The target is the PTS system transporter subunit IIABC from Bacillota, and the sequence used here may cover just one domain of it.

Target sequence: MKNKYEDVAQLIIDGLGGKDNIIDLTHCMTRLRFILKDEKKVNADKLKSIDKVVGVNSTSTQYQVIIGNEVGVVFNAIINKGINTTGDIKSDIKTKIKKIVF

The starting design is a 93-residue minibinder: GGSPSFEVDAAFPSKNVKKILAKVKEVMAIVRDQLEKFGLPADEIEKIILKEAKKNPVKQISVIVFDKYGLLVLTVEFRDGSILEFDAIEPLN

Predicted complex (target, then binder):
Amino acid sequence: MKNKYEDVAQLIIDGLGGKDNIIDLTHCMTRLRFILKDEKKVNADKLKSIDKVVGVNSTSTQYQVIIGNEVGVVFNAIINKGINTTGDIKSDIKTKIKKIVF
Amino acid sequence: GGSPSFEVDAAFPSKNVKKILAKVKEVMAIVRDQLEKFGLPADEIEKIILKEAKKNPVKQISVIVFDKYGLLVLTVEFRDGSILEFDAIEPLN
């Protein structure tokens, strides 16, 4: 329940190199989208081992943690630990994301 | 998490529009059956990507499928840093 998602959130933060390595967080319907200070601090194998984490993906500007249907609950648990989220404003400035729903 | 059941990671080293459009079509042909399997309209997705690729050079297309989780994630990255995302997820029981 609440403790399970709090534990998942902490493990994700740790796998990304800690709270201080995370500049910003947004999400889509399936993915957490992180802007990181230093992607070399990411432990991808650790992230993939976390319950609720399906996989990871990176682009030149984002590190993505793929969750699936529960992404909103995991997102809320992460921001409750003090992770910055400016919504889509920073994503629009640095990365233009268009999601097409069918 | 688990290992992907299907994965494509296609780099676009050329900035030549004709080569970019041809490679988009090749990648979409490779991934068509996976897109259709998850109920995504492969022809419409290709049309959207081709339209954008004419004005924004494509840098990379990735498709990752996790059959175990009923999840497909398609990412198109353009050289200006913009991204198109196409996701499909089956409802969990």
């Amino acid at each position: 329940m609440k403790n399970k998602y709090e534990d998942v959130a902490q493990l994700i933060i740790d796998g990304l190199g800690g709270k201080d390595n995370i500049i910003d967080l947004t999400h889509c319907m399936t993915r957490l989208r992180f802007i990181l200070k230093d992607e070399k601090k990411v432990n991808a194998d650790k992230l993939k081992s976390i319950d609720k984490v399906v996989g990871v993906n990176s682009t030149s500007t984002q590190y993505q943690v793929i969750i699936g249907n529960e992404v909103g609950v995991v997102f809320n648990a992460i921001i409750n630990k003090g992770i910055n989220t400016t919504g889509d404003i920073k994503s629009d400035i640095k990365t233009k994301i268009k999601k097409i729903v069918f | 998490g688990g290992s992907p059941s299907f994965e494509v990671d296609a780099a676009f080293p050329s900035k030549n529009v004709k080569k970019i459009l041809a490679k988009v079509k090749e990648v979409m042909a490779i991934v068509r059956d996976q897109l259709e399997k998850f109920g995504l309209p492969a022809d419409e997705i290709e049309k959207i990507i081709l339209k954008e690729a004419k004005k924004n050079p494509v840098k990379q297309i990735s498709v990752i499928v996790f059959d175990k989780y009923g999840l497909l994630v398609l990412t198109v990255e353009f050289r200006d840093g913009s991204i198109l995302e196409f996701d499909a997820i089956e409802p969990l029981n």

The site on the target is mostly strands and loops. It includes C28 to R31, R33, much of the stretch from V53 to N69, and the lysine-rich end of the chain from T95 to F102. All structures here, like all gains, losses and ties, are computed rather than measured. Each mutant makes one change to the parent, the best binder design so far.

Binder E90, in strand 4, has no steady contact with the target. How would binding shift if the binder took on E90I?

It is predicted to strengthen, and the change is carried forward. I90 rests against target F102, and the binder shifts its pose. A nonpolar side chain plausibly suits that aromatic ring better than a carboxylate does, though the shift may contribute too.

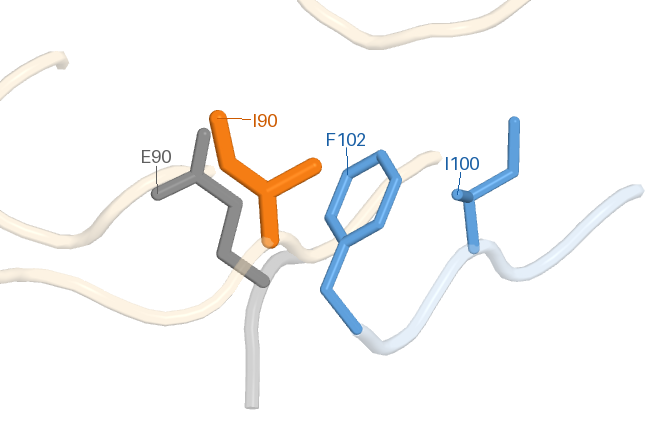
E90I beside target I100 and F102, with the old side chain gray, the new one orange and target residues blue. Dashes in these pictures mark polar contacts in a single prediction; the description keeps to bonds found in a majority of the models.

Binder E77, in strand 3, lies against target T59 and S60 and hydrogen-bonds to both the backbone and side chain of S60. What is the binding outcome of E77S?

A large predicted reduction, so the parent stays. The mutant cannot be placed on the target with confidence. Serine is probably too short to reach the loop that glutamate holds.

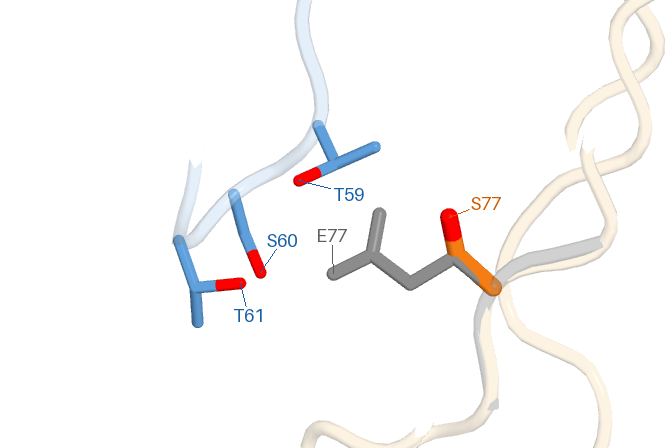
E77S with target T59, S60 and T61.

Binder Q60, in strand 2, has no consistent partner on the target. Does Q60K make a stronger binder, a weaker one, or no difference?

No real difference is predicted, and the change is not kept. K60 only grazes target S58, apparently too lightly to matter.

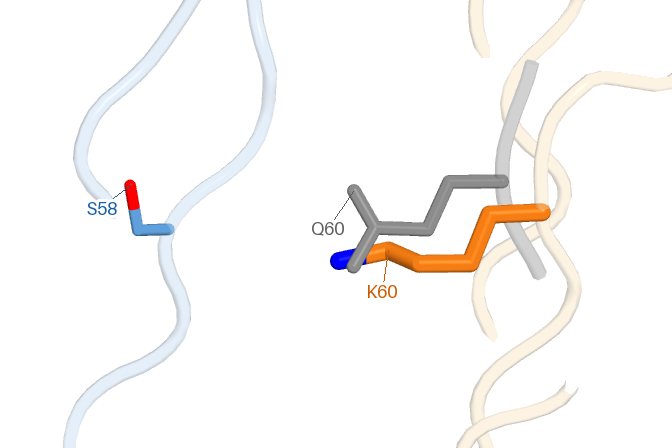
Q60K with target S58.

Binder L71, in strand 3, touches target T30 and V54. Would the L71I mutant bind better or worse than the parent?

Better, by prediction, and it becomes the parent. I71 keeps the contact with V54 but not with T30, so the contacts alone do not explain the gain. Isoleucine branches close to the backbone and generally favors strands, which may help here.

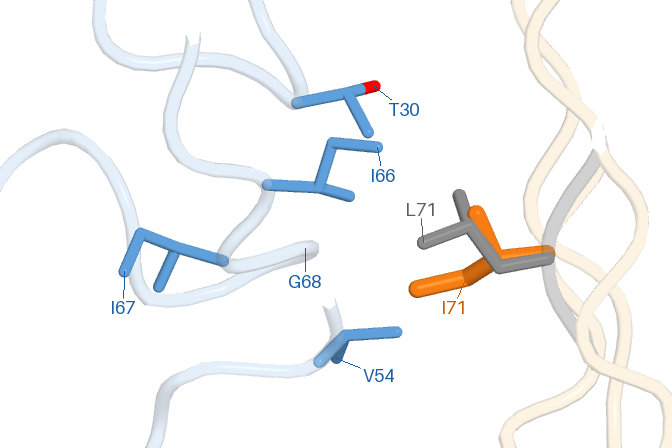
L71I with target T30, V54 and I66 to G68.

Binder E77 hydrogen-bonds to target S60 and leans on T59. How would binding respond to E77N?

It is expected to weaken sharply, and glutamate stays. N77 still touches T59 but loses the hydrogen bonds to S60. Asparagine can form such bonds, but it is shorter and uncharged, and probably cannot span the gap.

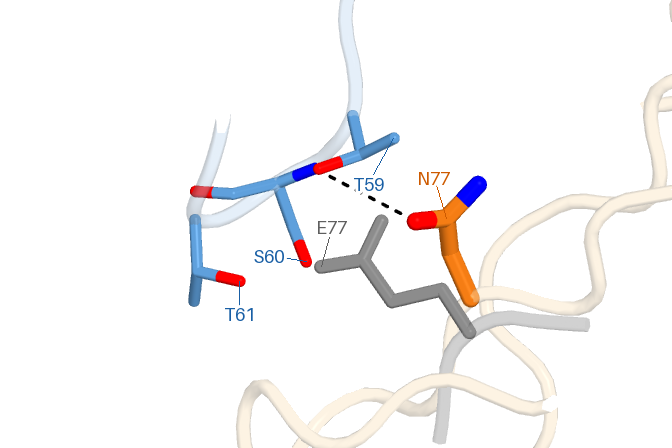
E77N with target T59, S60 and T61.

E77Q puts an amide of glutamate's length at the same binder position, where the acid meets target T59 and S60. What does it do to binding?

It reduces predicted binding, and the parent stands. Q77 retains the T59 contact and the hydrogen bonds to S60, while elsewhere binder G2 loses a backbone hydrogen bond with target V54. Reach may explain why glutamine costs less than asparagine, and a charged carboxylate probably accepts stronger hydrogen bonds than either amide.

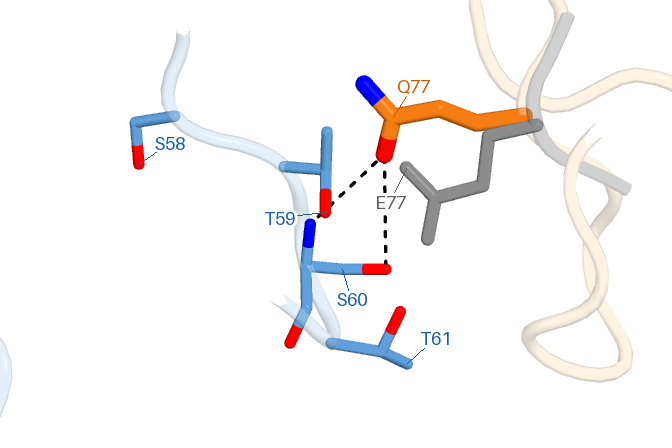
E77Q with target S58 to T61.

Binder L74, in strand 3, hydrogen-bonds through its backbone to target R31. Where does L74V belong: stronger, weaker or unchanged?

Its computed binding is essentially unchanged, so leucine remains. V74 makes the same bond, as one might expect when the contact uses only the binder's main chain.

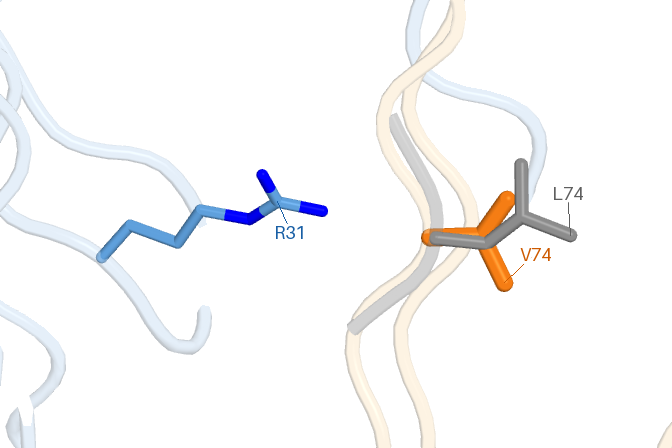
L74V with target R31.

Binder D87, in strand 4, touches and hydrogen-bonds to target T30 and forms salt bridges with target R31 and K99. Would D87W bind better or worse than the parent?

Far worse, in the prediction, and it is set aside. No reliable bound arrangement emerges. Tryptophan cannot supply the salt bridges, and its large ring may also crowd this polar patch.

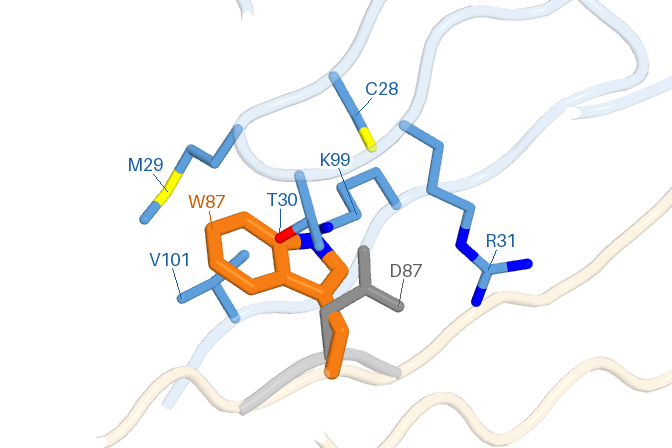
D87W with target C28 to R31, K99 and V101.

Binder V73, in strand 3, nestles against target R31 and I66. How would binding shift with V73A?

It is predicted to weaken greatly, so valine stays. A73 only brushes those two residues. Elsewhere, binder T75 loses a hydrogen bond to target N57 and binder I83 loses contact with target T59, although binder K59 gains a hydrogen bond to target S60. Valine's bulk seems to fill a space that helps seat its neighbors.

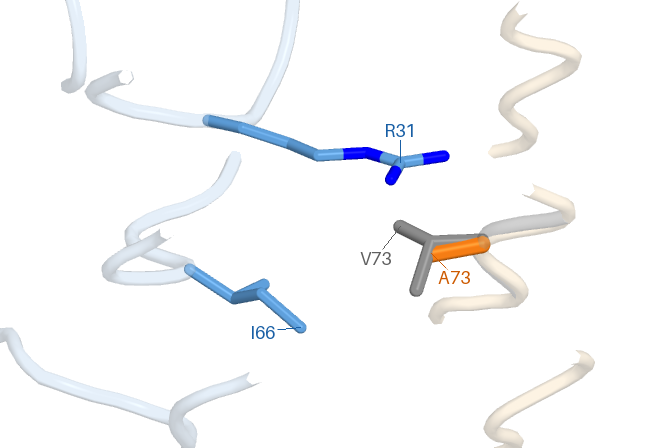
V73A with target R31 and I66.

Binder T75, also in strand 3, hydrogen-bonds to target R31 and N57. What is the binding outcome of T75K?

A steep computed drop, and the change is rejected. The mutant's position on the target is uncertain. A long, positive side chain likely fits poorly in threonine's place and may be repelled by R31.

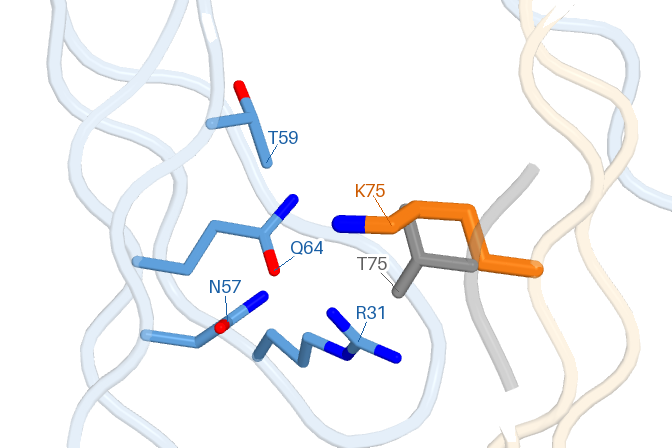
T75K with target R31, N57, T59 and Q64.

D87I puts a branched hydrocarbon in place of the binder aspartate that engages target T30, R31 and K99. Is the result a stronger binder, a weaker one, or neither?

A much weaker one is predicted, and aspartate is retained. The modelled complex is unreliable. Since isoleucine is smaller than tryptophan and also fares badly, the loss of charge and hydrogen bonding is a likelier shared cause than bulk alone.

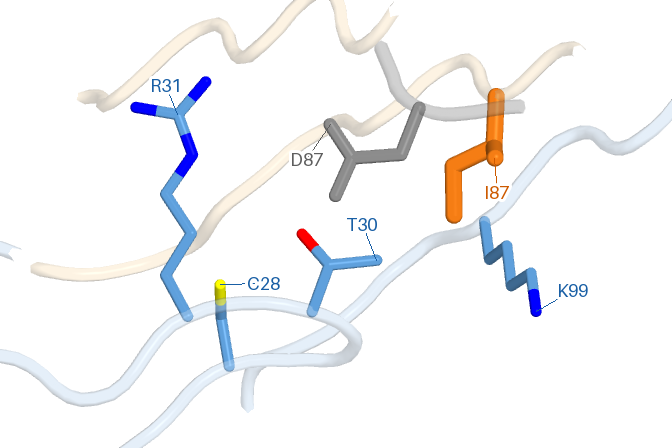
D87I with target C28, T30, R31 and K99.

Binder I45, in helix 2, touches target F102. Would the I45H mutant bind better or worse than the parent?

Neither: the prediction is about the same, and the parent is kept. H45 has no steady target contact, while binder K59 gains a hydrogen bond to target S60 and binder E85 gains a backbone one with target K96. Either these compensate or the original contact contributes little.

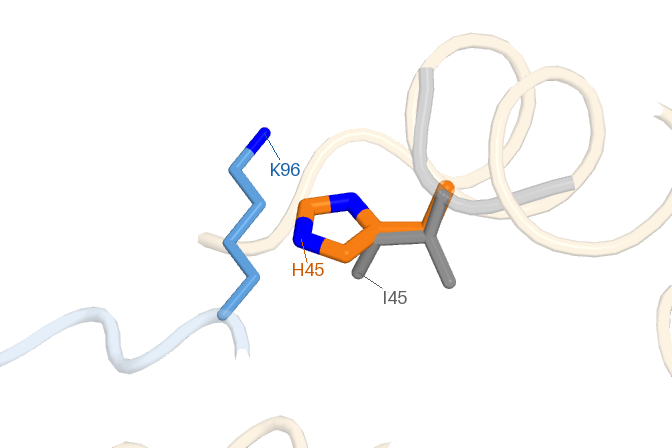
I45H with target K96.

E77K reverses the charge of the binder residue that holds target T59 and S60. Which way would binding move?

It is predicted to weaken severely, and the parent keeps glutamate. No dependable pose is found. Lysine has the length but cannot accept hydrogen bonds with its side chain, which fits the idea that this loop needs an acceptor with enough reach.

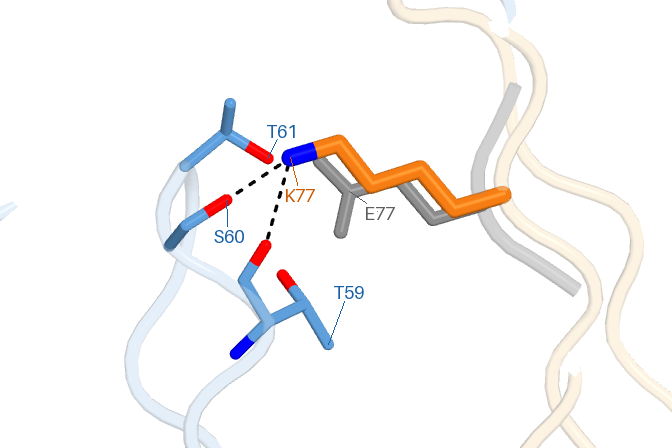
E77K with target T59, S60 and T61.

Binder I64, in strand 2, sits against target N57. What does I64Q do to binding?

It brings a predicted improvement, and this mutant becomes the parent. Q64 hydrogen-bonds to the backbone of target V56. An amide can satisfy an exposed backbone group on a strand, which probably suits this spot better than a hydrocarbon next to polar N57.

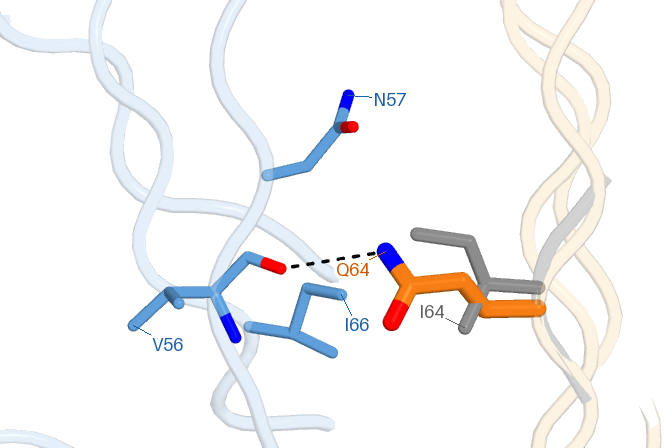
I64Q with target V56, N57 and I66.

Binder N56 lies in a loop and makes no lasting target contact. Does N56R count as stronger, weaker or unchanged?

About unchanged in predicted binding, and it is not adopted. R56 comes near the like charge of target K94, and backbone hydrogen bonds are lost between binder I83 and target K96 and between binder E85 and target K98. These look unfavorable, so the contacts do not account for the tie.

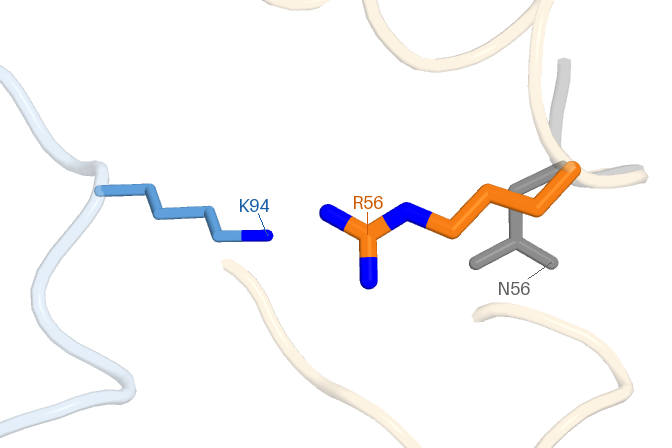
N56R with target K94.

I45V trims a carbon from the binder isoleucine that meets target F102. Would it bind better or worse than the parent?

It is expected to bind about equally, so isoleucine stays. V45 still reaches F102. Together with the histidine result, this suggests a tolerant position.

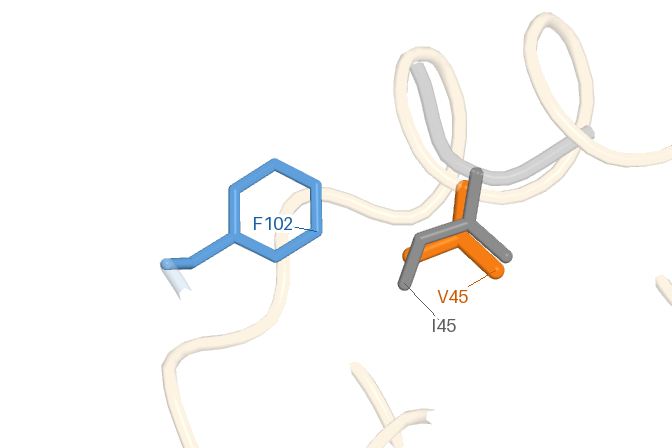
I45V with target F102.

Binder F86, in strand 4, lies against target I100 and F102. How would binding shift if the binder took on F86Q?

Hardly at all, by prediction, and the parent stands. Q86 touches both residues, while binder I45 gains contact with target I100 and binder I83 loses contact with target Q62. Glutamine's chain appears to cover this surface adequately without a ring.

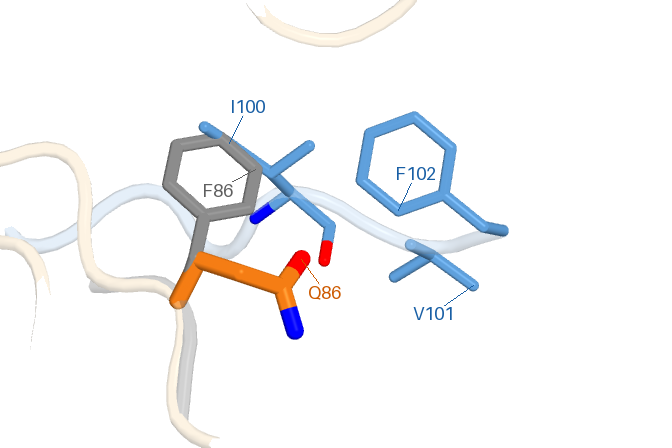
F86Q with target I100, V101 and F102.

The best design overall carries E90I, L71I and I64Q. It ranks far above the start in predicted binding, and its interface is modelled with confidence.

Final sequence: GGSPSFEVDAAFPSKNVKKILAKVKEVMAIVRDQLEKFGLPADEIEKIILKEAKKNPVKQISVQVFDKYGILVLTVEFRDGSILEFDAIIPLN

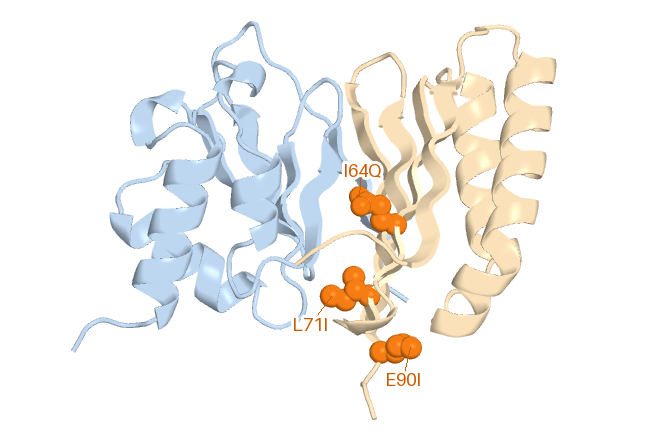
The whole final complex, with the target pale blue, the binder pale orange and the side chains that differ from the start as orange spheres.

Against this target, the predictions favor a binder whose strands 3 and 4 present closely matched polar groups. They favor glutamate at 77 to reach target S60, aspartate at 87 for target T30 and R31, and a small hydrogen-bonding residue such as threonine at 75 for target R31 and N57. Binder E85 adds salt bridges to target R31 and R33, and strand 4 pairs with the target backbone at K96 and K98, though no mutant tests these directly.

Around that core, they favor branched nonpolar side chains, with valine at 73 against target R31 and I66 and isoleucine at 71 against target V54, along with glutamine at 64 for the backbone of target V56. Isoleucine is preferred to glutamate at 90, although its contact with target F102 is not a steady feature of the final model. Binder positions 45, 56, 60, 74 and 86 tolerate the changes tried. What the predictions disfavor is shortening, neutralizing or reversing the acid at 77, putting a hydrophobic residue at 87, placing lysine at 75, and shrinking 73 to alanine.